# Shaping a nanobody against a plant protease inhibitor

The target is the Glu S.griseus protease inhibitor of flowering plants (Mesangiospermae): MTDVCSDTGKSSWPELVGISGEVAVQIIVRENPKVRSTIVKEGMMVTMDFRCDRVRVWVDKYGIVKDIPQIG

The starting binder is a nanobody: QVQLQESGGGLVQAGGSLRLSCAASGSISGVLAMTWYRQAPGKQREWVATMLTDGDLLYASSVEGRFTLSRDNAKNTVYLQMNSLKPEDTAVYYCNLLTKKGPYWGQGTQVTVSS

Here is the predicted structure of the unmutated complex.
Amino acid sequence: MTDVCSDTGKSSWPELVGISGEVAVQIIVRENPKVRSTIVKEGMMVTMDFRCDRVRVWVDKYGIVKDIPQIG
Amino acid sequence: QVQLQESGGGLVQAGGSLRLSCAASGSISGVLAMTWYRQAPGKQREWVATMLTDGDLLYASSVEGRFTLSRDNAKNTVYLQMNSLKPEDTAVYYCNLLTKKGPYWGQGTQVTVSS
């Protein structure tokens, strides 16, 4: 792993798996104000790039966080 | 560690009101959010409303305008005021306290709204 994002603060939120994605995005931006967070529904197409200021919150069809949110 | 007790559920006619309480006790640290979820028999758990640590309030669209969160800091208690209740609000309501160590759940309180 190459960490090109020095000093980004908290970069991973394993504690948010299993909660509402709506809640998760709000917690993420409060814990790390340098990032933006958005919900991504399973099956949605996303860009293949990497960003140091983005946290995608992957949710199942019920809106529940299914993967650990992290910067990328 | 942390214990949550929900109260205030019951049977009410459509159009009525109830106030749910979630009292937290124990060694509480690292709080991220307090959330109400609900679950009707045979259905998936549904997010209802959340109070974030900074006091911001979030509501599911199905309850916004009808349900209101508030808190009493002196008692470590969060309230869910439920107005204009509908039969589809019938469910067991669960209080969830999300901390840096993960979630804690109450046992739930039954809300039944008759037509």

The site centers on a helical stretch of the target bearing Glu22, Val23, Gln26, Ile27 and Arg30. The nanobody's CDR1 and CDR2 loops meet this helix, while CDR3 reaches target Ile19 in the adjoining loop. The framework also takes part, with binder Trp47 lying against target Ser20, Glu22 and Val23. Numbering is sequential along each chain and follows no antibody scheme.

All structures and effects described here come from computation, not from experiment. Each variant is built on the best design so far, called the baseline, and compared with it.

## CDR1 and CDR2 along the helix

What does Leu32Lys do in CDR1? Computed binding goes up, and the swap joins the baseline. Leucine rests against target Ile27 alone. Lysine keeps that contact and adds salt bridges to target Glu15 and Glu31. Reaching two acids with one long, positive side chain probably outweighs the repulsion from nearby target Lys10.

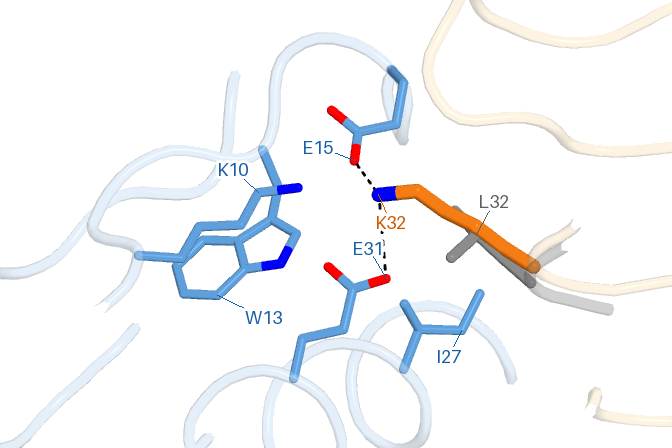
Leu32Lys, with the old side chain gray, the new one orange, and target Lys10, Trp13, Glu15, Ile27 and Glu31 blue. Only one of the repeated predictions is pictured each time, with dashes for its possible hydrogen bonds; the text goes by what most predictions agree on, which may be fewer bonds.

How does Leu58Ala fare in CDR2? It is expected to hurt badly. Leucine lies against target Gln26, whereas alanine makes no lasting contact. The position seems to need enough side chain to reach the helix.

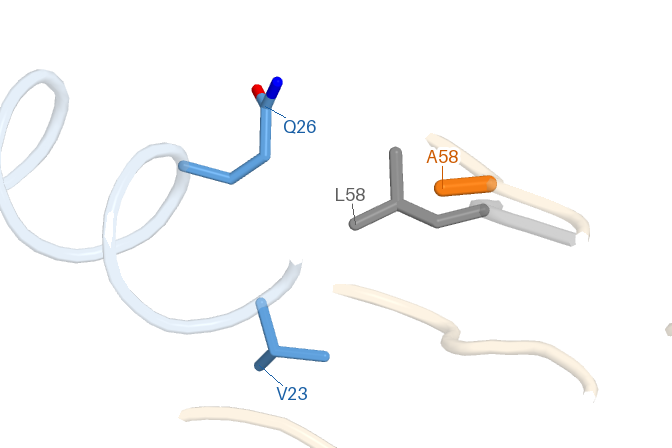
Leu58Ala beside target Val23 and Gln26.

What happens when Ala33Phe in CDR1 is paired with Asp56Met in CDR2? Computed binding goes down sharply. In the baseline, Ala33 grazes target Ile27 and Asp56 forms a salt bridge with target Arg30. The variant cannot be placed reliably on the target. Crowding by the ring and loss of the charge are both plausible causes, but they cannot be separated.

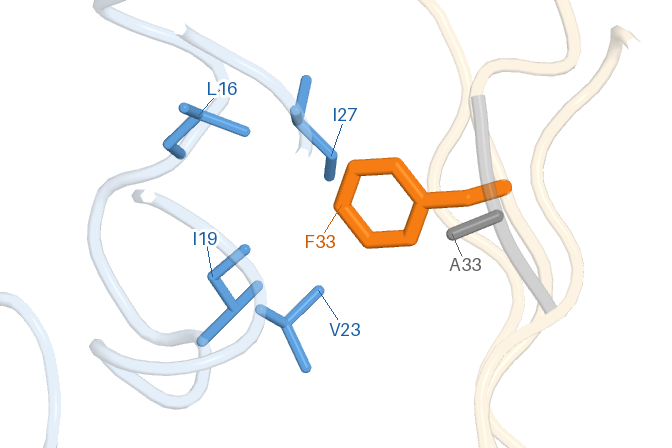
Ala33Phe with target Leu16, Ile19, Val23 and Ile27.

What about Asp54Gln together with Leu58Arg? This CDR2 pair is expected to hurt greatly. It removes an acid that pairs with target Arg30 and replaces the leucine on target Gln26 with a positive residue. Both swaps could make the loop less welcoming to Arg30, though there is no dependable model of the complex to confirm it.

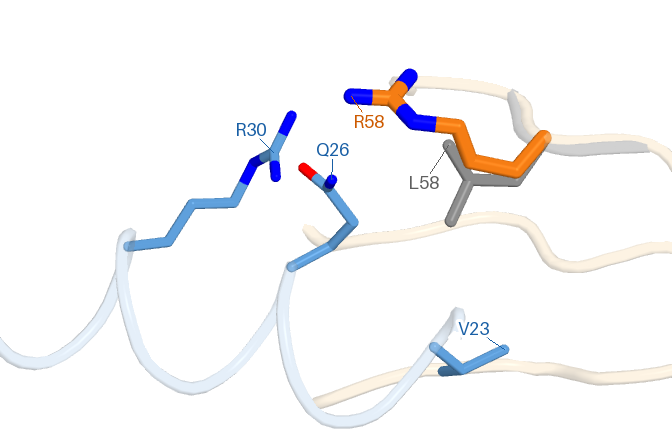
Leu58Arg, laid onto the earlier design's pose, with target Val23, Gln26 and Arg30.

How do the same positions respond to Asp54Phe and Leu58Ile? Computed binding goes down. Binder Ile58 retains the contact with target Gln26 and adds Val23, and binder Asp56 now rests against target Arg30. Phe54, however, loses the aspartate's salt bridge to Arg30 and finds no stable partner, which makes it the likelier cause.

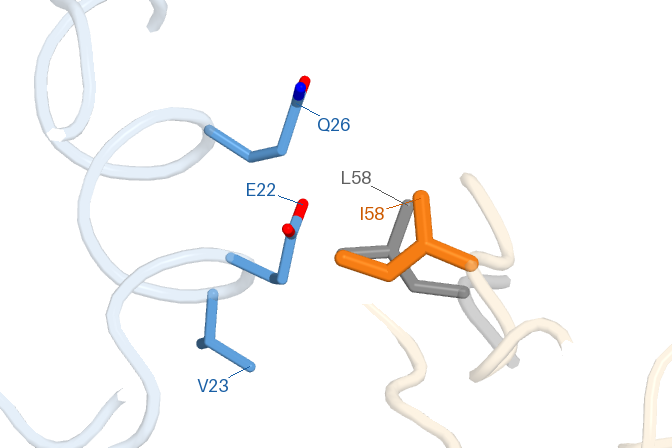
Leu58Ile beside target Glu22, Val23 and Gln26.

Does Leu52Ile in CDR2 make a difference? Computed binding is essentially unchanged, so leucine stays. Leucine touches target Arg30, and isoleucine touches Ile27 as well. Elsewhere, binder Tyr37, Leu98 and Pro103 gain contacts with target Ser20, Leu16 and Ile19, respectively. Extra contacts evidently do not guarantee a better prediction.

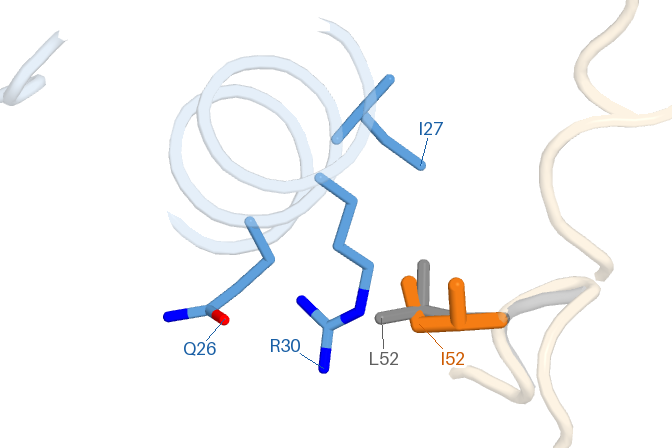
Leu52Ile with target Gln26, Ile27 and Arg30.

What follows from Lys32Arg, which keeps the positive charge in CDR1? The swap is expected to hurt. Arginine preserves the salt bridges to target Glu15 and Glu31 but loses lysine's close fit against Ile27 and Glu31. Binder Leu98 also leaves target Ile19, although binder Leu52 gains target Gln26. Shape appears to matter here along with charge.

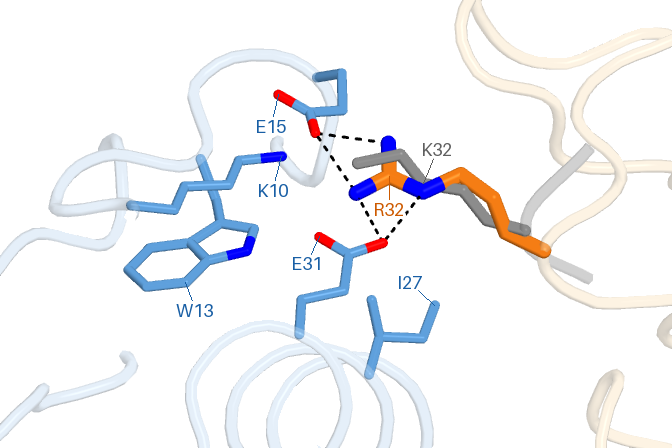
Lys32Arg among target Lys10, Trp13, Glu15, Ile27 and Glu31.

## Around target Arg30

How does Leu52Arg fare alongside Leu98Ile in CDR3? Computed binding goes far down. The original leucines cover target Arg30 and Ile19, respectively, and the variant has no trustworthy bound arrangement. An arginine facing Arg30 could be repelled, but the altered branching at position 98 may contribute too.

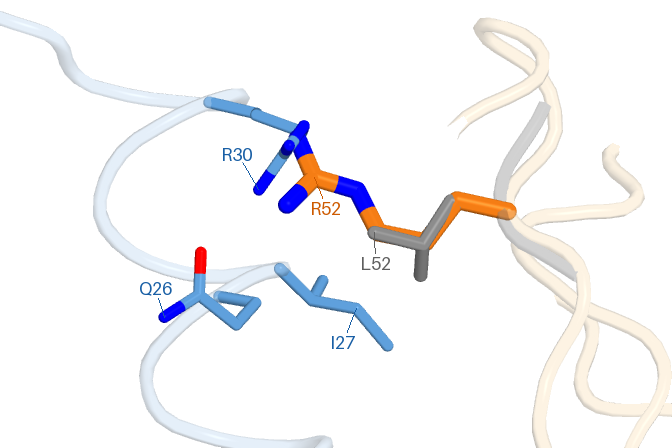
Leu52Arg, superimposed on the earlier design's pose, with target Gln26, Ile27 and Arg30.

What does the charge reversal Asp54Arg do by itself? It is expected to hurt. Aspartate sits against target Arg30 and forms a salt bridge with it, while the new arginine holds no contact with the target. The likely cost is the loss of an attractive charge pair.

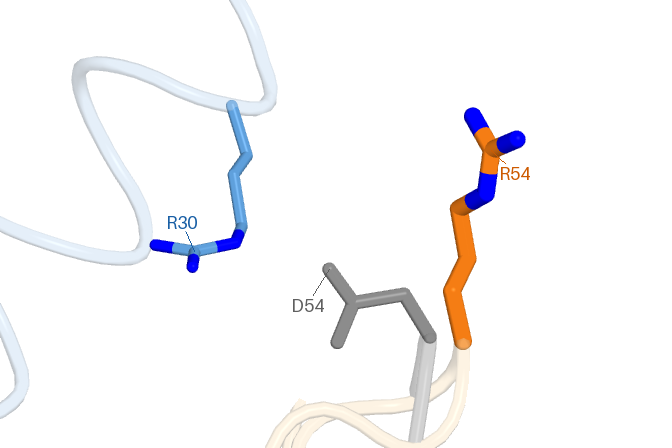
Asp54Arg near target Arg30.

What if Thr53Asp adds an acid next door? Computed binding stays about level, and the swap is not kept. Neither threonine nor aspartate engages the target consistently at this position. A negative charge in CDR2 seems useful only where it can reach a partner.

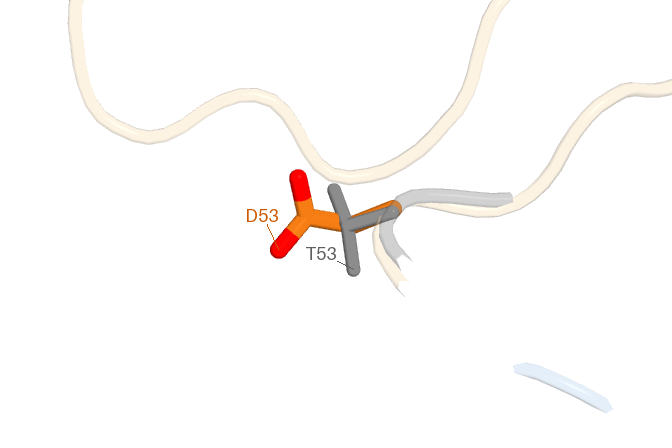
Thr53Asp, with no target residue close enough to be drawn.

How does a small polar residue fare, as in Asp54Ser? Computed binding goes down. Serine only brushes target Arg30 and cannot replace the aspartate's salt bridge. Because it adds neither bulk nor positive charge, the result suggests that the acid itself matters.

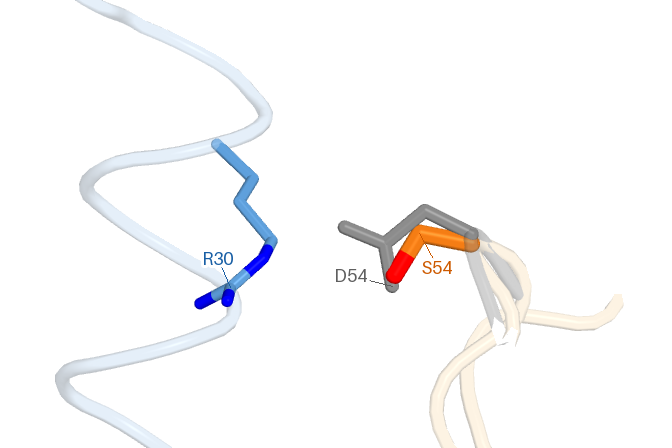
Asp54Ser near target Arg30.

## Target Val23 and the surrounding surface

What comes of Thr50Val at the base of CDR2? It is expected to help, and Val50 enters the baseline. Threonine sits against target Val23, which valine touches only lightly. Meanwhile binder Trp47 gains a hydrogen bond to target Glu22, and binder Tyr37 and Pro103 settle against target Ser20 and Ile19. Binder Lys32 loses its contact with target Ile27. Exchanging a hydroxyl for a methyl may let the wider interface seat better, since the local contact does not explain the gain.

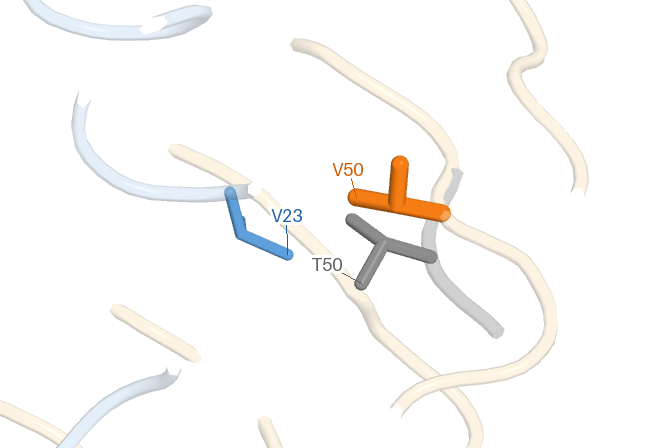
Thr50Val beside target Val23.

What do Asp54Ser and the CDR3 swap Thr99Ser do on this baseline? Computed binding goes down steeply. The salt bridge from position 54 to target Arg30 disappears, and the nanobody sits differently: Thr99 skims target Glu15, whereas Ser99 skims target Ile64. The earlier Asp54Ser result suggests part of the cause, but the share due to Thr99Ser is unknown.

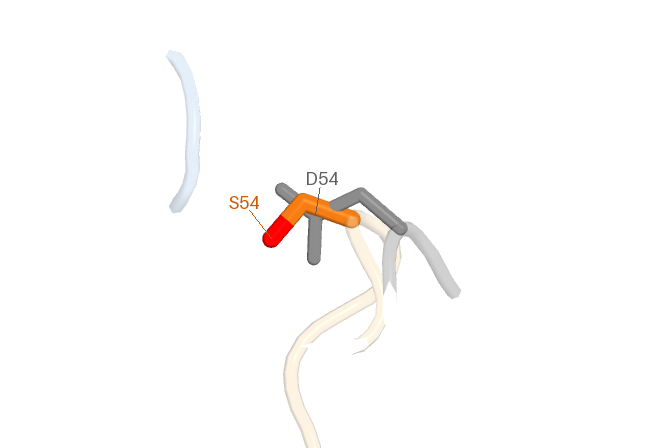
Asp54Ser, with the old binder laid onto the new pose and no target residue near enough to be drawn.

What is the effect of Thr35His in CDR1? It is expected to hurt severely. Threonine makes only glancing contact with target Val23, and with histidine no convincing complex emerges. The larger ring may not fit, so a light contact should not be read as spare room.

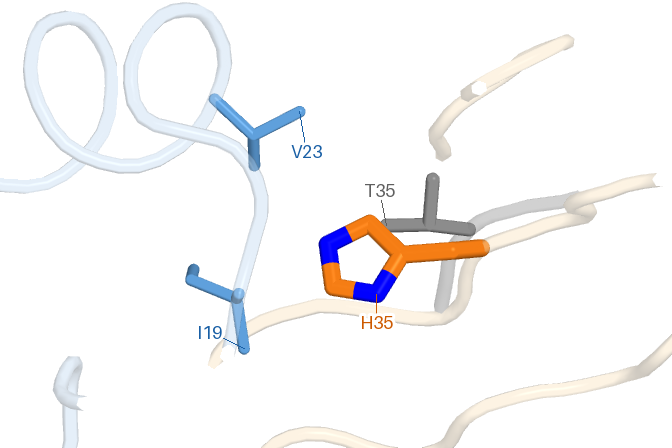
Thr35His with target Ile19 and Val23.

## CDR3 and the helix face

What happens with Gly102Arg in CDR3? Computed binding hardly moves, and glycine remains. Arginine could in principle pair with target Glu15, but like glycine it merely grazes that residue. Binder Leu98 picks up a contact with Glu15 without evident benefit.

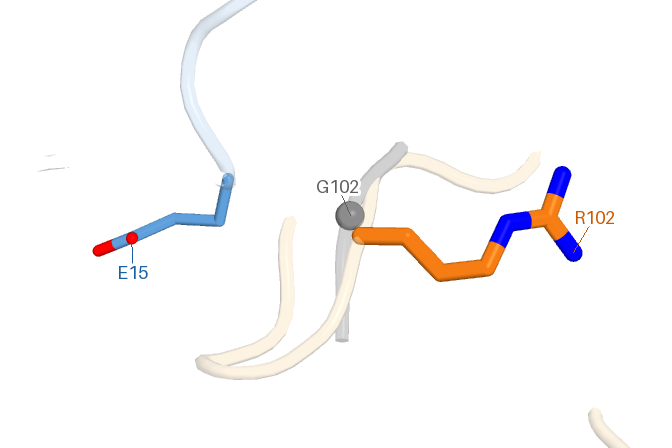
Gly102Arg near target Glu15.

How do Leu52Phe and Gly102Lys fare together? Computed binding goes up, and both swaps join the baseline. Where Leu52 meets only target Arg30, the phenylalanine ring spreads across Gln26, Ile27 and Arg30. Lys102, like the glycine before it, just brushes target Glu15. Binder Lys32 also regains target Ile27, and binder Leu98 gains target Glu15. The broad ring is the more plausible source of the gain, but neither swap is tested alone.

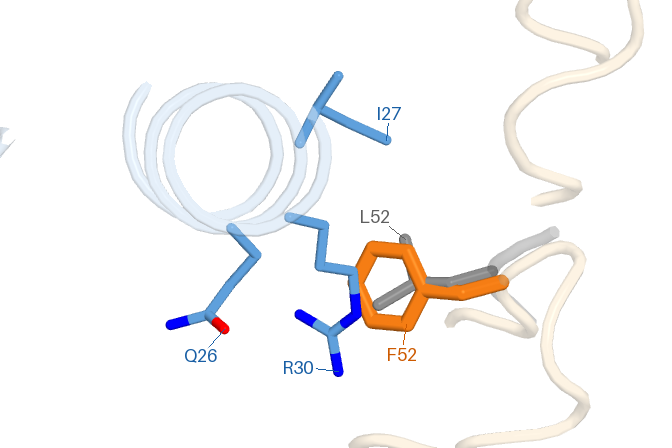
Leu52Phe with target Gln26, Ile27 and Arg30.

What does Pro103Leu do in CDR3? It is expected to hurt. Leucine keeps proline's contact with target Ile19 and adds Gly18, but binder Lys32 and Leu98 both lose touch with target Ile27. Proline's rigid backbone may hold the loop in a shape that supports those other contacts.

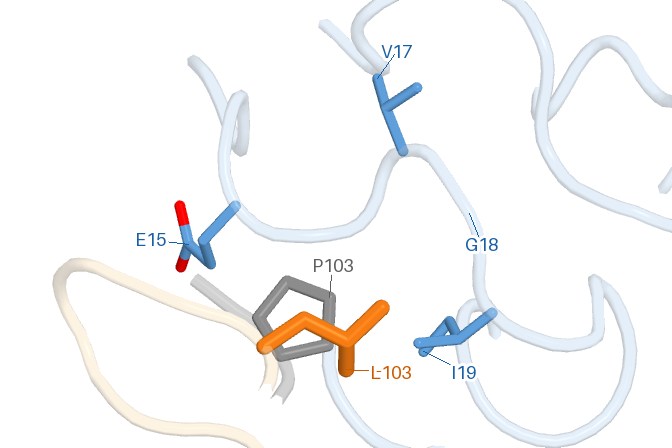
Pro103Leu with target Glu15, Val17, Gly18 and Ile19.

How does CDR2 respond to Phe52Gln? Computed binding goes down a long way. Phenylalanine spans target Gln26, Ile27 and Arg30, while the glutamine variant finds no reliable placement. A flexible polar amide is probably a poor cover for Ile27 and the carbon stems of its neighbors, which agrees with leucine and isoleucine both being tolerated here.

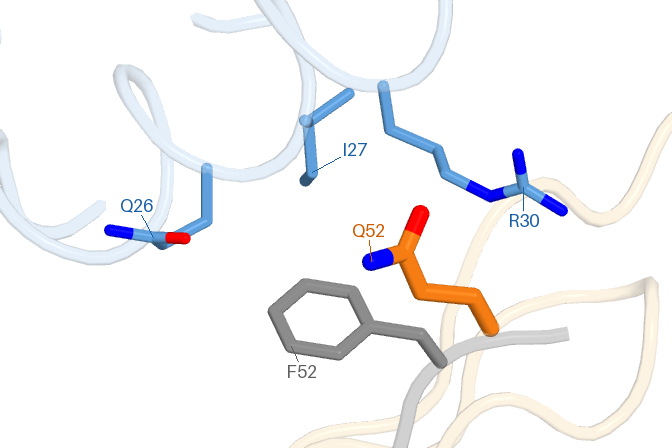
Phe52Gln with target Gln26, Ile27 and Arg30.

## The whole interface

The best design carries Leu32Lys, Thr50Val, Leu52Phe and Gly102Lys. Its predicted binding is far better than that of the starting nanobody, though confidence in the modelled interface is only moderate.

Its sequence is: QVQLQESGGGLVQAGGSLRLSCAASGSISGVKAMTWYRQAPGKQREWVAVMFTDGDLLYASSVEGRFTLSRDNAKNTVYLQMNSLKPEDTAVYYCNLLTKKKPYWGQGTQVTVSS

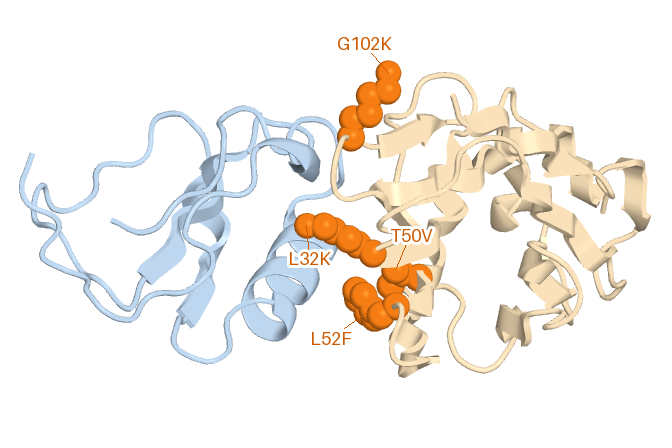
The final complex, with the target pale blue, the binder pale orange, and side chains that differ from the start as orange spheres.

The predictions favor a nonpolar cover for the target helix, flanked by matched charges. On the binder, position 52 does best with a hydrophobic side chain, phenylalanine in the best design, and position 58 needs more reach than alanine offers to meet target Gln26. Lysine suits position 32, where it spans target Glu15, Ile27 and Glu31. Binder Asp54 and Asp56 pair with target Arg30, with the firmer evidence for Asp54. Valine is preferred to threonine at position 50, and proline to leucine at 103. Binder Leu98 covers target Glu15, Leu16, Ile19 and Ile27, while framework Tyr37, Gln44 and Trp47 supply contacts that no swap tests.

The predictions argue against removing the acid at position 54, making 52 polar, shrinking 58, placing histidine at 35 or treating arginine as equivalent to lysine at 32. Extra charge that finds no firm partner, as with aspartate at 53 or arginine at 102, brings no computed benefit.